Minibinder variants against a Tsukamurella Activator of Hsp90 ATPase homologue

The target is the Activator of Hsp90 ATPase homologue 1/2-like C-terminal domain-containing protein from Tsukamurella.

Target sequence: MTETAQTVTVFADVPPSVLFEALTRPAVHAAADGSGMLRGVSADSPETITGVGQTFGMEMTDEQGRPYSVDNHVVAFEPGARIAWLPAGRGKPPVGVEWSWEFIPEGDGTLVAVTCDWSRVTNEAYLARFTLPRVSADQVRATVDAVIATTRR

Starting minibinder, the first reference: SEELRQRKLAYVRDRLPDEYANARAYARRKGATQEEFEQVLLNMLSGFMDDEGMSEEELQRRMDQ

Here is the predicted structure of the unmutated complex.
Amino acid sequence: MTETAQTVTVFADVPPSVLFEALTRPAVHAAADGSGMLRGVSADSPETITGVGQTFGMEMTDEQGRPYSVDNHVVAFEPGARIAWLPAGRGKPPVGVEWSWEFIPEGDGTLVAVTCDWSRVTNEAYLARFTLPRVSADQVRATVDAVIATTRR
Amino acid sequence: SEELRQRKLAYVRDRLPDEYANARAYARRKGATQEEFEQVLLNMLSGFMDDEGMSEEELQRRMDQ
């Protein structure tokens, strides 16, 4: 296994700006979760992500049903085009996993590309404990479909 | 101590089977010796304890069960 990133691509019959705006709301992330790991938005999360350097928090359940909290550090914010973040356990530095959502114009709609990149993860205890990626391609696709659904209501 | 080390290794093997399997797969990918694999297990256990907020005293209690 030499793979260090996984990209899932989904076509959406929705304009890029609409999908991007949906992803700026942490509540949409929690409502659209296809992984089974997100339980909700942390109380101190912003209602809207507005740029690089912001953090938005999620309350999580791990693979064994144990609760934990994550702070997502926004590292890319290109309106209508891209949002990316580094998840970190609360009170801890990011381990190096990066989530990136790209919204590429395709006709009147959008080609949505979601990448989980773990190439920068170096923490040996983390790498020994967890199989990466922790979210499968099918779970990512389910999340993308759910996000698209939120834009049609 | 070596006694404590062996108890920790047995604990991971017997009581944390999912974590053990992941660590074994990781060590195999790196071509680890047995000694290196055992160190991977101890490092993983330390990370697990940190994530769970588990003290050495609590681990001792669990190993005594």

All structures and binding outcomes here are computed predictions, and none is measured.

The first design is A23V+D64E. Binder A23, in helix 2, rests against target A128 and shares a backbone hydrogen bond with it, while binder D64, in helix 4, has no lasting contact with the target. Once these mutations are introduced, predicted binding becomes weaker than that of the reference. The variant cannot be placed reliably on the target, and the effects of the two mutations cannot be separated. The starting design remains the reference.

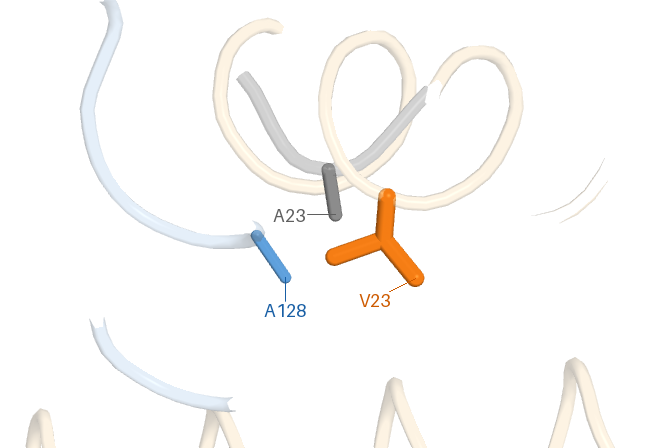
A23V beside target A128, with the old side chain in gray, the new one in orange and the target in blue. The close-ups each come from a single predicted structure, whose polar contacts are dashed; the description keeps to bonds found in a majority of the models.

A23M changes only the alanine that lies against target A128. Modelled in complex with the target, this variant is seemingly a weaker binder, and it is set aside. Its position on the target is uncertain. Where the two backbones come close enough to hydrogen bond, there may be too little room for a side chain as long as methionine.

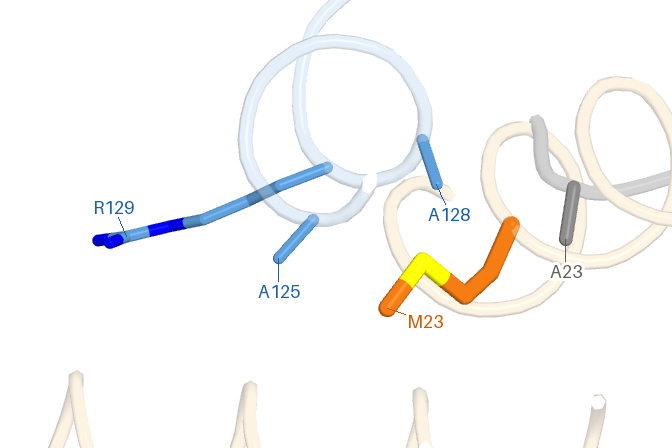
A23M with target A125, A128 and R129.

R29E reverses the charge of a helix 2 residue that only grazes target L127. The variant is expected to bind less strongly and is not kept. No dependable complex emerges, and so faint a contact does not explain the loss.

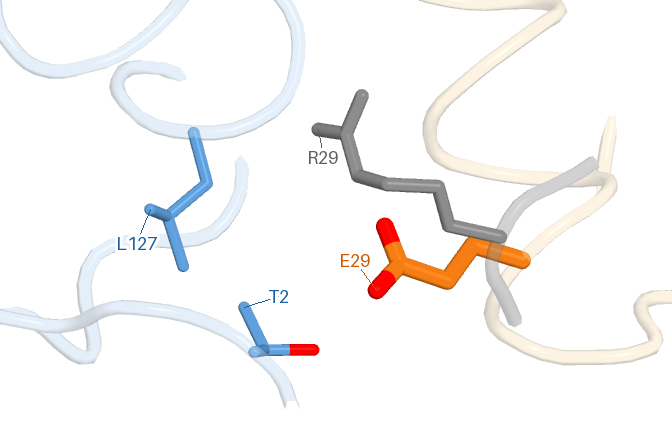
R29E with target T2 and L127.

The next design is A23V+E52Q. Binder A23 sits against target A128, and binder E52, in helix 3, holds its negative charge near that of target D62. Predicted binding improves greatly, and this design becomes the reference.

V23 still packs against target A128, though without the backbone hydrogen bond, and Q52 hydrogen bonds to the backbone of target P67. Elsewhere, binder E19 now touches target R129 and lies near the like-charged D62, and binder Y26 gains packing against target E124. Binder N22 loses its hydrogen bond to target T131, and binder M44 leaves target A128. A neutral amide at 52 plausibly relieves repulsion while supplying a hydrogen bond donor. Still, the gain belongs to the pair, since neither mutation is tested alone.

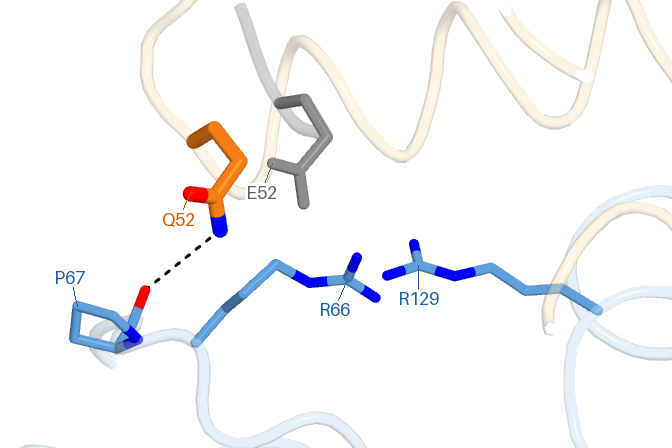
E52Q with target R66, P67 and R129.

D18A removes the carboxylate from a helix 2 residue that leans on target Q64. With this mutation in place, the design becomes a tighter binder in the prediction and is carried forward as the reference. A18 touches the same glutamine, so the contacts alone do not account for the gain. Alanine favors a helix more than aspartate does, and it may also avoid the cost of partly burying a charge.

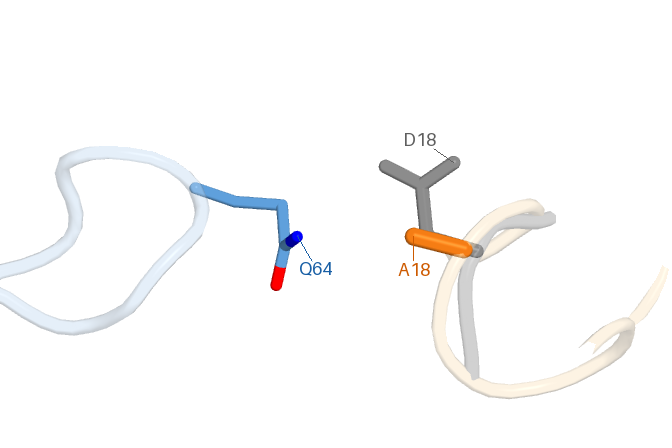
D18A beside target Q64.

Q52W replaces the glutamine that lies against target R66 and hydrogen bonds to the backbone of target P67. The modelled variant appears to be a far weaker binder, so Q52 stays. No trustworthy binding arrangement is found. The large, rigid indole probably cannot fit the space or reproduce the geometry of the amide's hydrogen bond.

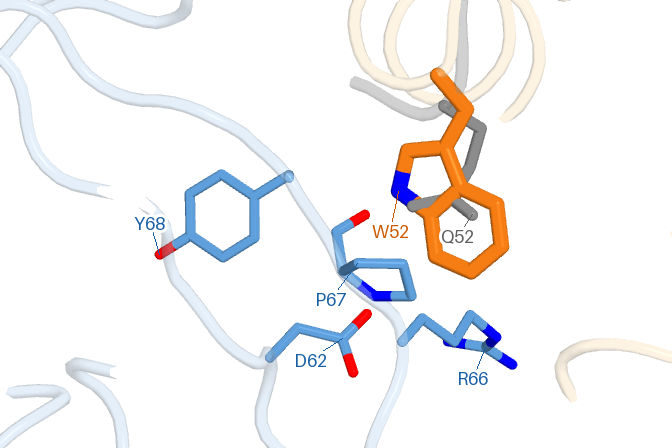
Q52W laid onto the reference pose, with target D62, R66, P67 and Y68.

E19Q neutralizes a helix 2 glutamate that forms a salt bridge with target R66 while sitting near the acidic target D62. The variant is predicted to bind far less strongly and is dropped. It has no well-defined place on the target. Glutamine keeps almost the same size and shape, which suggests that the charge matters and that attraction to R66 outweighs any repulsion from D62.

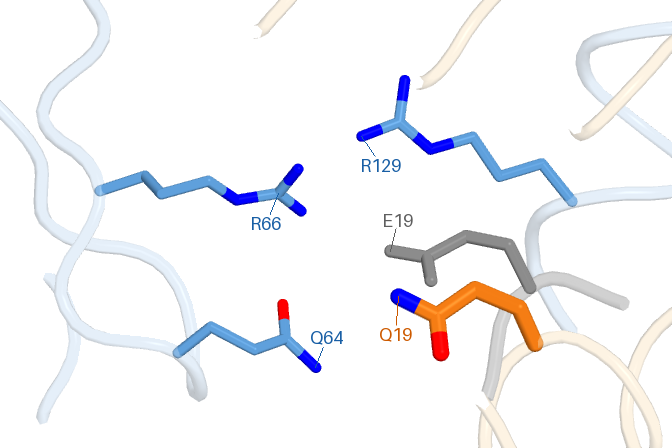
E19Q with target Q64, R66 and R129.

E19N puts a shorter amide in place of the same salt bridge partner of target R66. Computed binding deteriorates sharply, and the reference is unchanged. The complex is too uncertain for its contacts to be read. Asparagine lacks both the charge and the reach of glutamate, so loss of the salt bridge is again the likely cause.

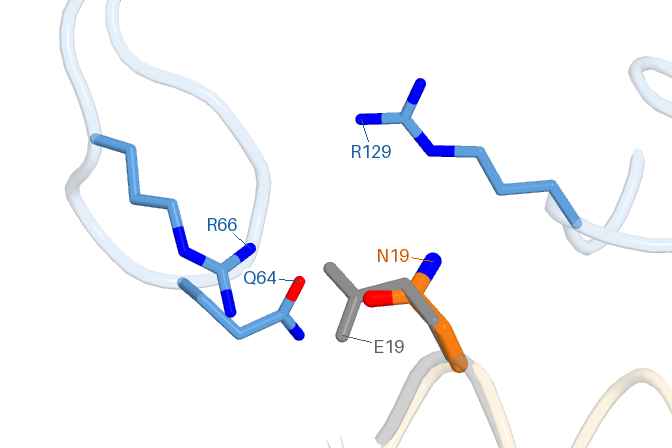
E19N superimposed on the reference pose, with target Q64, R66 and R129.

A18I enlarges the binder alanine that touches target Q64. Once isoleucine is introduced, the design becomes a much weaker predicted binder, and A18 is retained. I18 still packs against Q64, so no lost contact at this position explains the drop. A bulky, beta-branched side chain may crowd the site or suit the helix less well. Helix preference would also fit alanine's advantage over aspartate here.

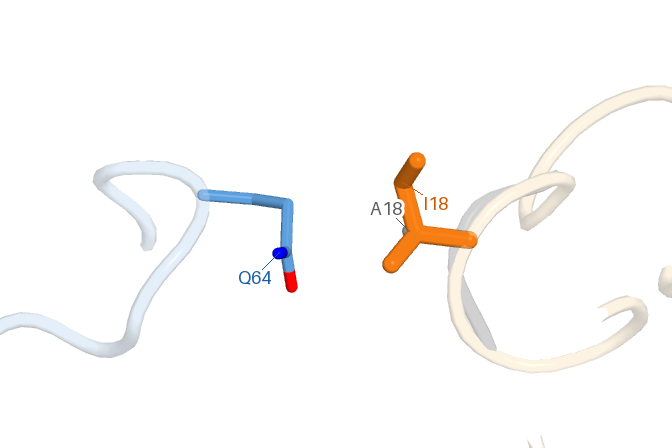
A18I beside target Q64.

F48E exchanges a helix 3 aromatic ring, which lies against target R66 and R129, for an acid. In the modelled complex, the variant seems a far weaker binder, and it is not adopted. It finds no reliable docking position. Although a negative charge might seem to suit neighboring arginines, they probably gain more from a broad ring that can support their aliphatic stems and interact with their flat, charged ends.

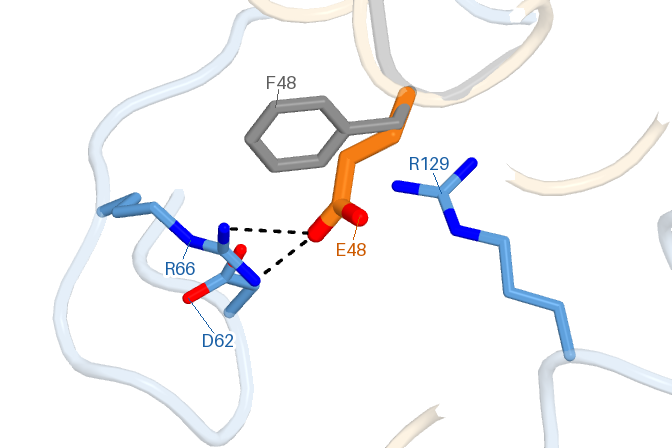
F48E with target D62, R66 and R129.

E19D+N22R alters two helix 2 residues. Binder E19 pairs with target R66, while binder N22 rests on target R129 and hydrogen bonds to its backbone. The variant is expected to bind much less strongly, and the reference holds. Its bound arrangement is unresolved. Aspartate keeps the charge but may fall short of R66, and arginine at 22 would bring bulk and positive charge up against R129. Either or both could be responsible.

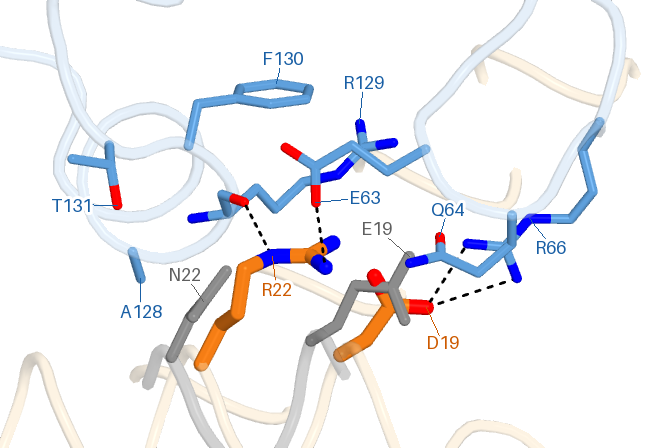
E19D+N22R with nearby target residues, including Q64, R66, R129 and T131.

A32M lengthens a binder loop residue that has no consistent contact with the target. Predicted binding improves after this mutation, and the design becomes the reference. M32 packs against target E124, and the backbone hydrogen bond between binder residue 23 and target A128 returns. Meanwhile, a contact between binder V40 and target E124 disappears. The long, flexible methionine probably reaches surface that alanine cannot, covering the nonpolar part of the glutamate side chain.

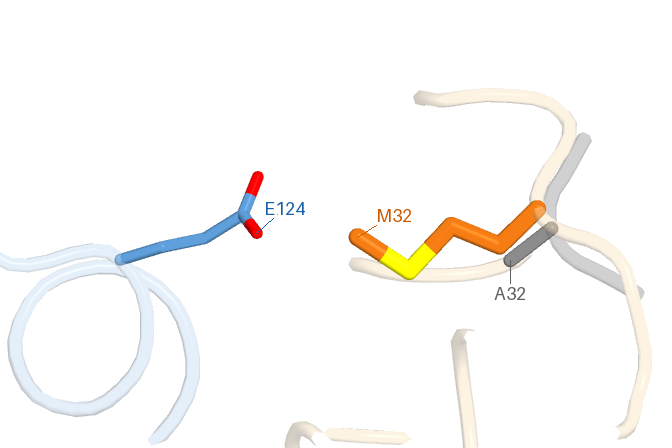
A32M beside target E124.

The next design is E19S+Y26I. Binder E19 makes the salt bridge to target R66, and binder Y26, also in helix 2, hydrogen bonds to target E124 while lying across E124, L127 and A128. With both mutations introduced, modelled binding becomes far weaker, and neither is kept. No credible placement results. Serine cannot form the salt bridge, and isoleucine has neither the ring nor the hydroxyl of tyrosine, so both may contribute in unknown proportions.

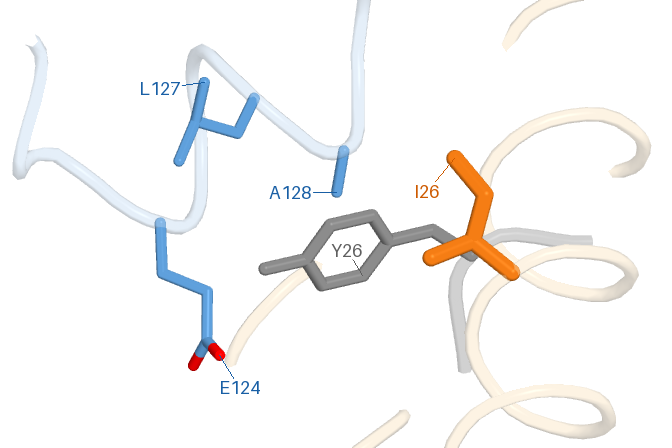
Y26I laid onto the reference pose, with target E124, L127 and A128.

E19N is now applied to the reference carrying M32, in which E19 still pairs with target R66 near D62. Modelled with the target, the variant is seemingly a much weaker binder and is discarded. As before, its placement is uncertain. The added loop contact apparently cannot make up for the missing salt bridge.

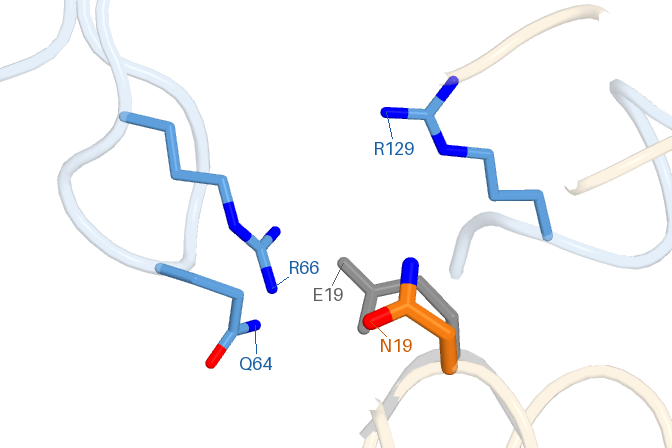
E19N superimposed on the pose of the M32 reference, with target Q64, R66 and R129.

D50E adds a methylene to a helix 3 aspartate that touches target K92. The variant is predicted to bind about as strongly as the reference, which therefore keeps D50. E50 preserves the packing and adds a salt bridge to K92. That lysine already pairs with binder D51, so a further partner may offer too little to repay the cost of ordering a longer side chain.

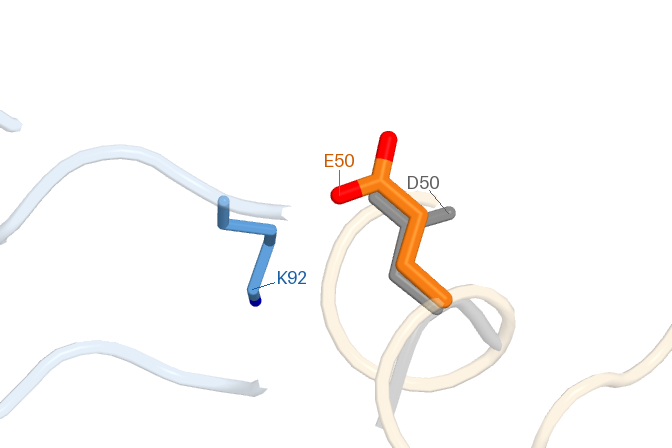
D50E beside target K92.

E19A+Q52M makes two polar positions nonpolar. Binder E19 is salt bridged to target R66, and binder Q52 touches that arginine while hydrogen bonding to the backbone of target P67. Computed binding deteriorates greatly, and the reference stands. The prediction settles on no clear complex. Alanine cannot supply the charge and methionine cannot donate the hydrogen bond, so both losses are plausible causes, though this design cannot distinguish them.

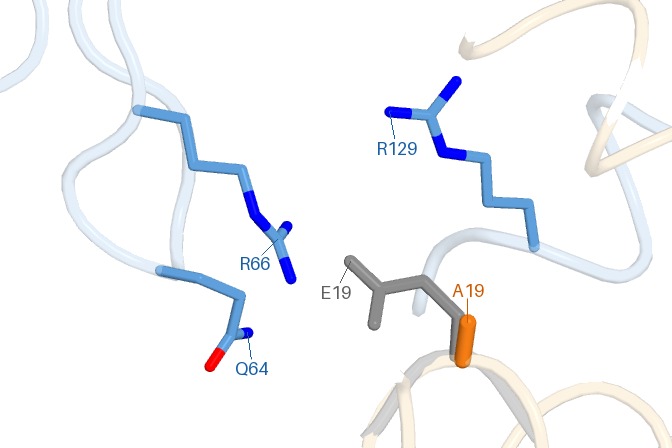
E19A laid onto the reference pose, with target Q64, R66 and R129.

M44Q replaces a helix 3 methionine that rests against target R129 with a polar residue of similar length. Once it is introduced, the design becomes a far weaker binder in the prediction, so M44 stays. The variant has no convincing position on the target. Because the size changes little, the result suggests that this contact needs a nonpolar surface, perhaps against the arginine's aliphatic stem.

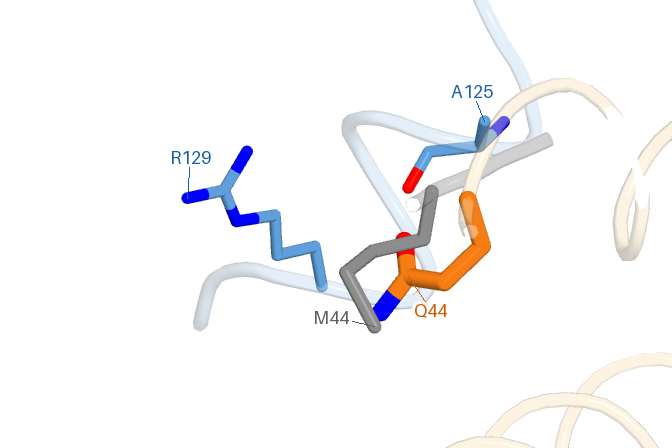
M44Q with target A125 and R129.

The best design overall is D18A+A23V+A32M+E52Q. It is predicted to bind far better than the starting design, and its interface is modelled with confidence.

Final sequence: SEELRQRKLAYVRDRLPAEYANVRAYARRKGMTQEEFEQVLLNMLSGFMDDQGMSEEELQRRMDQ

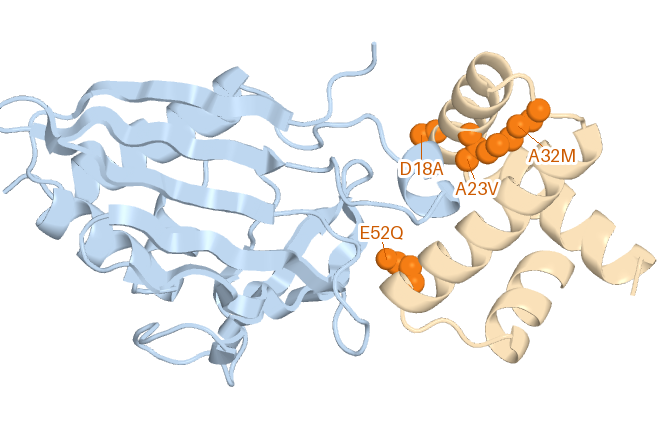
The whole final complex, with the target in pale blue, the binder in pale orange and the side chains of D18A+A23V+A32M+E52Q as orange spheres.

The predictions favor a binder that surrounds target R66 and R129 with both charged and nonpolar partners. Glutamate at binder position 19 supplies the salt bridge to R66, and every design that replaces it has far weaker predicted binding. An aromatic ring at 48 lies against both arginines, and a nonpolar methionine at 44 supports R129. Binder N22 hydrogen bonds to the R129 backbone and binder D51 pairs with target K92 and R129, although N22 is changed only in a pair and D51 is untested. At binder position 52, near target D62, the favored designs carry a neutral glutamine that reaches the target P67 backbone.

Along the target helix bearing E124, L127 and A128, the favored binder offers a compact valine at 23, a tyrosine at 26 that both packs and hydrogen bonds, and a methionine reaching in from loop position 32. Of these, only the methionine's benefit is isolated. Opposite target Q64, alanine is preferred at 18, while binder position 50 accepts either acid.

The predictions argue against neutralizing binder E19, placing isoleucine at 18, methionine at 23 or tryptophan at 52, reversing the charge at 29, and trading the nonpolar side chains at 44 and 48 for polar ones. A nearby positive charge on the target is not, by itself, a reason to add an acid to the binder.